Biochemist: This site on acyl carrier protein from Lactobacillales puts acidic side chains right beside exposed hydrophobic ones. How does a nanobody satisfy the charges while covering the greasy surface?

The target is: MTFEKIQAIIVDQLDKEEAEVQLTTNFREDLEADSLDLFQIINDIEDEFDIKIETEEGLNTVQDIVNFVEAELKNK

The starting nanobody, numbered sequentially rather than by an antibody scheme, is: QLQLVESGGGLVQAGGSMRLSCAASRNIIDYTMGWHRQAPGKQRELVAKIRGTSTYYADSVKGRFTISRDNTKNTVYLQMNSLKVEDTAVYYCAAGWPPNDGIYWGQGTQVTVSS

Folding the sequences together gives this model.
Amino acid sequence: MTFEKIQAIIVDQLDKEEAEVQLTTNFREDLEADSLDLFQIINDIEDEFDIKIETEEGLNTVQDIVNFVEAELKNK
Amino acid sequence: QLQLVESGGGLVQAGGSMRLSCAASRNIIDYTMGWHRQAPGKQRELVAKIRGTSTYYADSVKGRFTISRDNTKNTVYLQMNSLKVEDTAVYYCAAGWPPNDGIYWGQGTQVTVSS
């Protein structure tokens, strides 16, 4: 559920295929995401899950984002 | 330091057109350039970006807005057609590259669409 929603957001923003966006996928190295892409992906995730993400530090892979979001949802 | 200065904003009637310009203080060929907007009470959102020849548009503006750039003038444009009241916002020019440097923002220019 969390992964699938995050995957859809990334696929839409970056015009990639779902198969290219897996838990081990790195945004910059594998998907060539730039700072503007990450800005919008983070905003879309904040809206989707109704959470705040104040920093991109340590958020390099899809797994990192999923872990962060799941932790934030537990703290709500 | 990259500095960005927007111009071209103002008041326009719904259905009208407006062109925004963003002058950069240096060569922008290696940057991803974008236009974002922020309406009162909402998050700043990406409207359009251009990287090389590739463009991206938010669904809400596809077919109505066109981003372009002139690398010889270090300038990015946003042509806005068929404007709607919901397009009312402060529009910001943005630049991203390399990925670790964050985002350079302009000061913003107000676009107000009246019915």

Structural biologist: All structures and outcomes here are computed, so every statement about binding is a prediction. Binder K49 and R51 meet target D34, with K49 also reaching D37, while binder H36, I103 and W105 cover the patch formed by target L36 and F39.

Biochemist: What does G34R do in CDR1, where the glycine just grazes target L36?

Structural biologist: It ranks worse, so the starting design remains the current lead. The mutant cannot be placed reliably on the target; perhaps arginine lacks room.

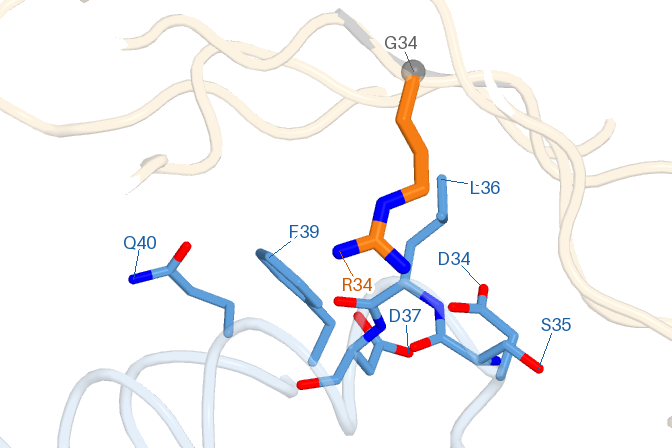
G34R overlaid on the earlier pose, with the old residue gray, the new one orange and target residues including L36 and F39 blue. Only one of the repeated predictions is pictured each time, with dashes for its possible hydrogen bonds; some don't hold up in repeat predictions, and the text doesn't count them.

Biochemist: And P98Y in CDR3? That proline only brushes target S35.

Structural biologist: Predicted binding is improved, making this the current lead. Tyrosine rests against target R28 and hydrogen-bonds to its backbone. That apparently outweighs binder P99 losing its backbone hydrogen bond to target S35, and binder D59 approaching the like-charged target D12.

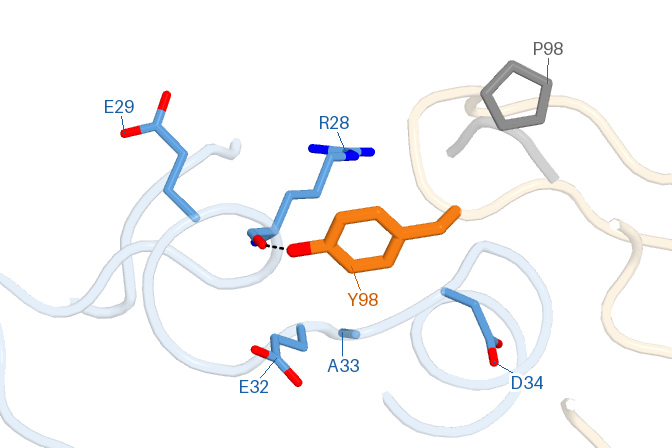
P98Y beside target R28, E29 and E32.

Biochemist: T32 in CDR1 hydrogen-bonds to target D34 and touches both D34 and L36. What about T32A?

Structural biologist: The modelled interaction gets stronger, and the substitution is kept. Alanine still touches both residues without the hydrogen bond. Possibly the hydroxyl does not repay the cost of shedding its water.

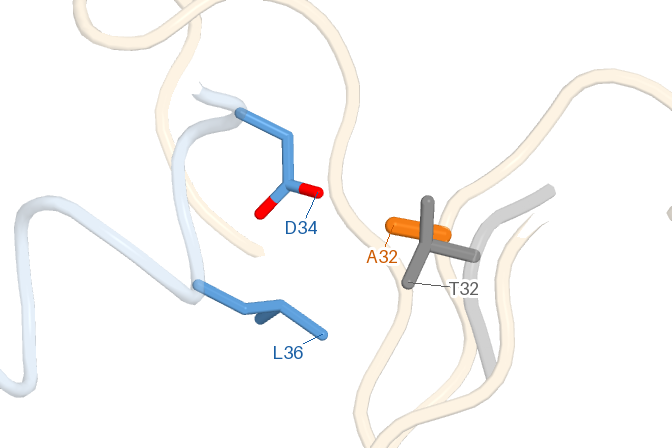
T32A with target D34 and L36.

Biochemist: How about W97Q and G102P together? Both old CDR3 residues hydrogen-bond to target S35 through their backbones.

Structural biologist: This mutant ranks better and becomes the current lead. Q97 preserves its backbone bonds, while P102 only skims S35. Binder P99 gains contact with target F27, and binder N100 bonds to the backbone of target L59. The loop may settle into a better shape, but neither substitution can be credited alone.

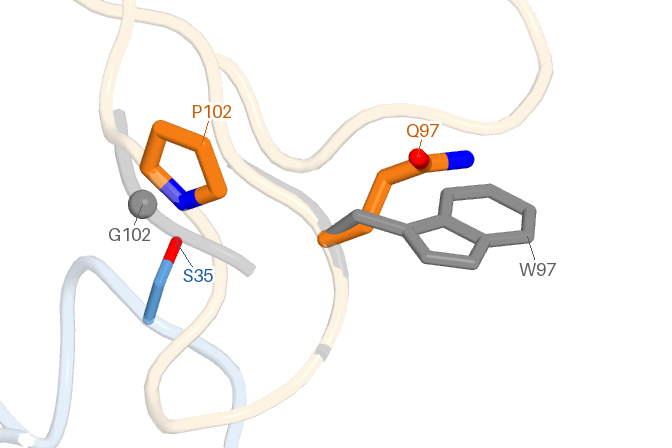
W97Q and G102P around target S35.

Biochemist: G96 in CDR3 lightly touches target S35 and L36. What happens with G96Q?

Structural biologist: Predicted binding is sharply reduced, so glycine stays. No dependable pose emerges, though a side chain here could plausibly crowd those two residues.

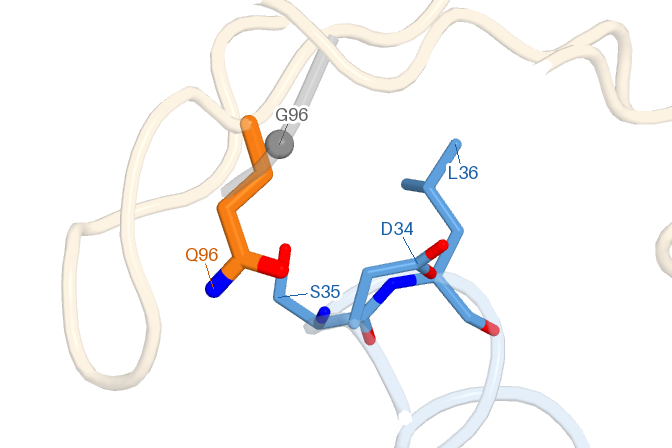
G96Q overlaid on the earlier pose near target D34, S35 and L36.

Biochemist: And A94I, at the base of CDR3, where alanine just reaches target L36?

Structural biologist: It ranks far worse and is dropped. Isoleucine now sits against L36, as does binder A32, so the contacts don't explain the result. The branched side chain might strain its surroundings.

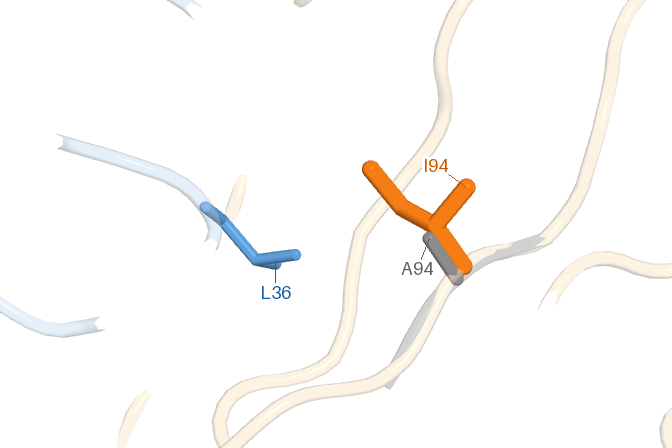
A94I next to target L36.

Biochemist: P99 in CDR3 nestles against target F27, R28, A33 and D34. How does P99I fare?

Structural biologist: The modelled interaction gets much weaker, and proline stays. Isoleucine retains F27 and R28 but trades A33 and D34 for target L38, while binder N100 loses its bond to target L59. Proline's ring probably helps shape the loop.

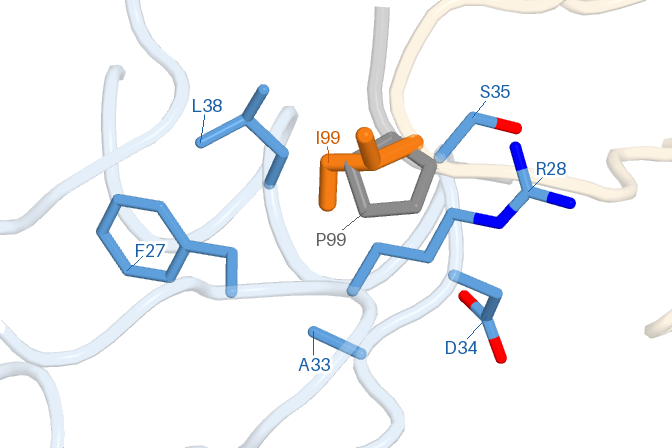
P99I among target F27, R28, A33, D34 and L38.

Biochemist: In the current lead, binder Y98 simply lies against target R28. What does Y98F do?

Structural biologist: Predicted binding is essentially unchanged, and tyrosine is retained. Phenylalanine makes the same contact, suggesting that the ring matters more than the hydroxyl.

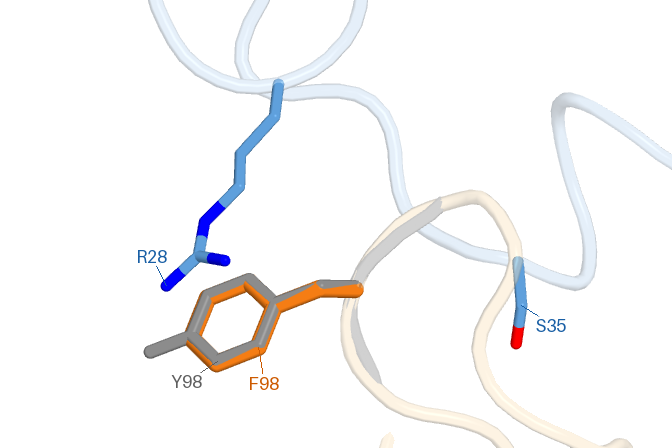
Y98F with target R28 and S35.

Biochemist: K49 in CDR2 forms salt bridges with target D34 and D37 and leans on D34 and L36. What about K49N?

Structural biologist: It is predicted to impair binding severely, so lysine stays. There is no trustworthy pose, but short, neutral asparagine presumably cannot replace a long cation spanning two carboxylates.

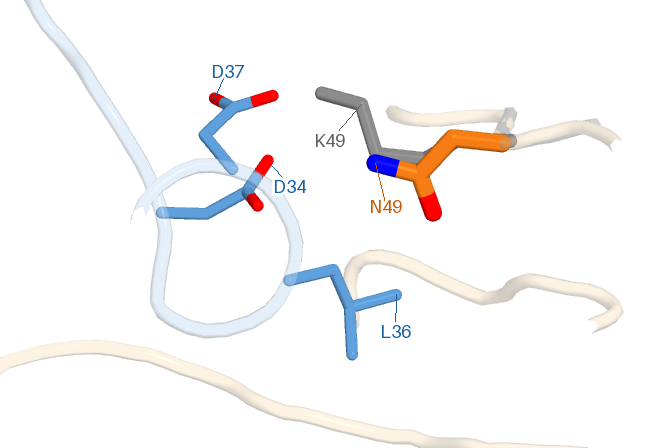
K49N overlaid on the earlier pose beside target D34, L36 and D37.

Biochemist: And I103F in CDR3? The isoleucine fits against target S35, L36 and F39.

Structural biologist: That mutant ranks far worse and is set aside. Phenylalanine keeps L36 and F39 but loses S35. Binder P99 also loses target F27, and binder N100 its bond to target L59, so the larger ring may displace the loop.

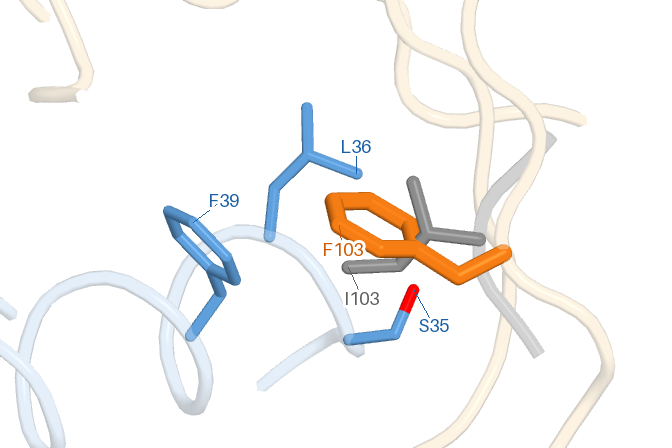
I103F against target S35, L36 and F39.

Biochemist: What does P99F do to the proline's seat on target F27, R28, A33 and D34?

Structural biologist: Predicted binding is greatly reduced, and the current lead stands. Like isoleucine, phenylalanine touches target F27, R28 and L38. The hydrogen bonds from binder Q97 to target S35 and from binder N100 to target L59 disappear, again suggesting a disturbed loop.

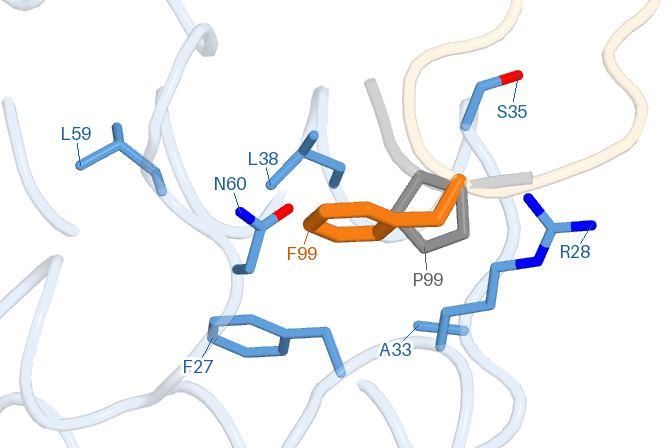
P99F near target F27, R28, S35, L38 and L59.

Biochemist: Y56 in CDR2 touches target Q13 and hydrogen-bonds to it. How does Y56S compare?

Structural biologist: It ranks about the same and is not adopted. Serine makes no lasting target contact, so the Q13 interaction seems to contribute little.

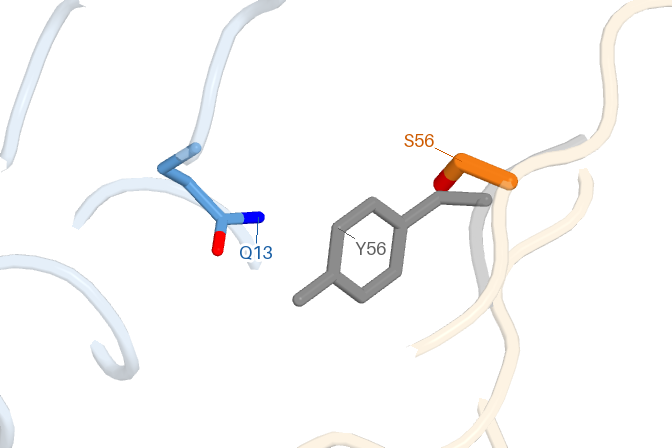
Y56S beside target Q13.

Biochemist: What about A32T with N100W? Binder A32 touches target D34, while N100 in CDR3 hydrogen-bonds to target N60 and the L59 backbone.

Structural biologist: The modelled interaction gets weaker, so neither is kept. Threonine regains its D34 hydrogen bond and touches target L36. Tryptophan keeps the L59 bond, loses N60 and spreads over target L38, I42, E56 and L59. Binder R44 and P99 gain target F39 and L38 respectively, while binder R51 no longer presses against D34. Threonine's earlier showing makes it a suspect, but tryptophan's own effect cannot be separated.

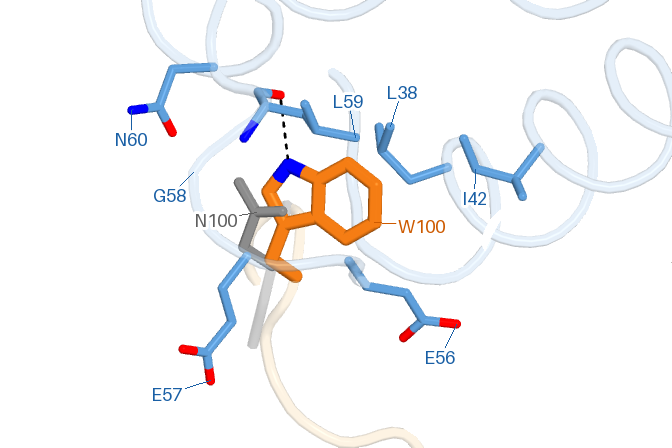
N100W among target L38, I42, E56, L59 and N60.

Biochemist: And Y98R, replacing the ring that rests on target R28?

Structural biologist: It is predicted to impair binding, so tyrosine stays. Arginine leaves R28 and merely brushes target D34 and S35. Binder P99 loses target F27, and binder N100 its bond to target L59. Repulsion between the two arginines is a plausible cause.

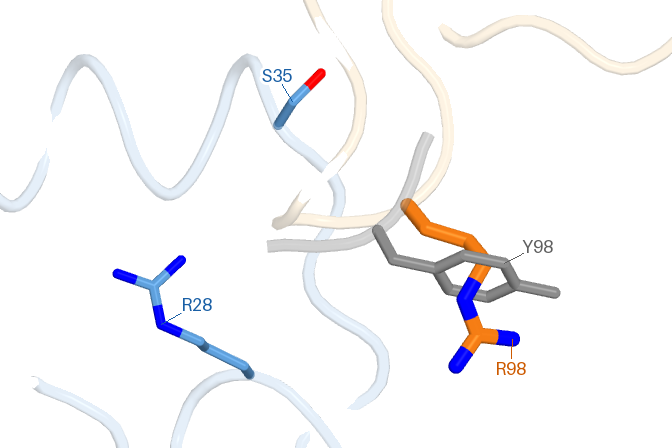
Y98R with target R28 and S35.

Biochemist: What does G96R do at the glycine that skims target S35 and L36?

Structural biologist: It ranks far worse and is dropped. As with glutamine, no reliable pose is found, consistent with too little room even for a cation near this acidic surface.

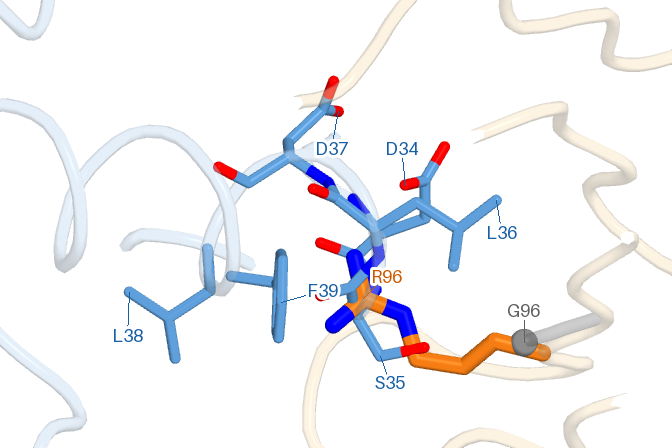
G96R overlaid on the earlier pose near target D34, S35, L36 and D37.

Biochemist: How about T53G with P99A? T53 in CDR2 has no persistent target contact, while P99 touches target F27, R28, A33 and D34.

Structural biologist: The modelled interaction gets much weaker, and both are discarded. Neither new residue holds a target contact, and hydrogen bonds vanish from binder Q43, Q97 and N100 to target E46, S35 and L59 respectively. Losing proline is the likelier cause, given the other mutants there, though T53G may contribute.

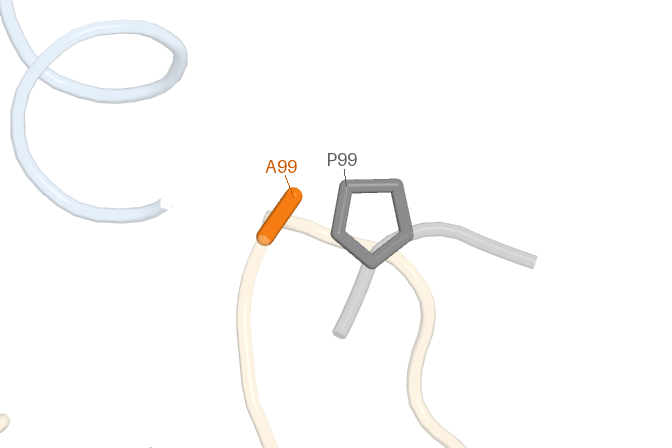
P99A with the old binder overlaid on the new pose and no target residue close enough to draw.

Biochemist: Which design comes out best overall?

Structural biologist: The one carrying T32A, W97Q, P98Y and G102P, which ranks far better than the start and has a confidently predicted interface.

Its sequence is: QLQLVESGGGLVQAGGSMRLSCAASRNIIDYAMGWHRQAPGKQRELVAKIRGTSTYYADSVKGRFTISRDNTKNTVYLQMNSLKVEDTAVYYCAAGQYPNDPIYWGQGTQVTVSS

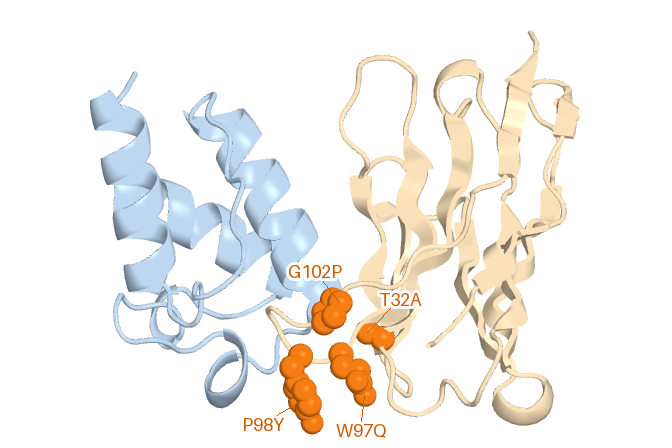
The whole final complex, with the target pale blue, the binder pale orange and side chains that differ from the start as orange spheres.

Biochemist: So what does this target want from a binder?

Structural biologist: The predictions favor a long positive side chain at binder position 49, facing target D34 and D37, and a snug aliphatic one at 103, against target S35, L36 and F39. Binder R51 adds a salt bridge, and binder H36 and W105 help cover the hydrophobic patch, though no mutant probes those three.

In CDR3 they favor an aromatic ring at 98 against target R28, proline at 99, and Q97 with P102 as a pair, with the backbone of 97 bonded to target S35. Small residues suit binder positions 32, 34, 94 and 96. The predictions argue against adding bulk there or at 103, replacing P99, putting a short neutral residue at 49, or setting a positive charge opposite target R28.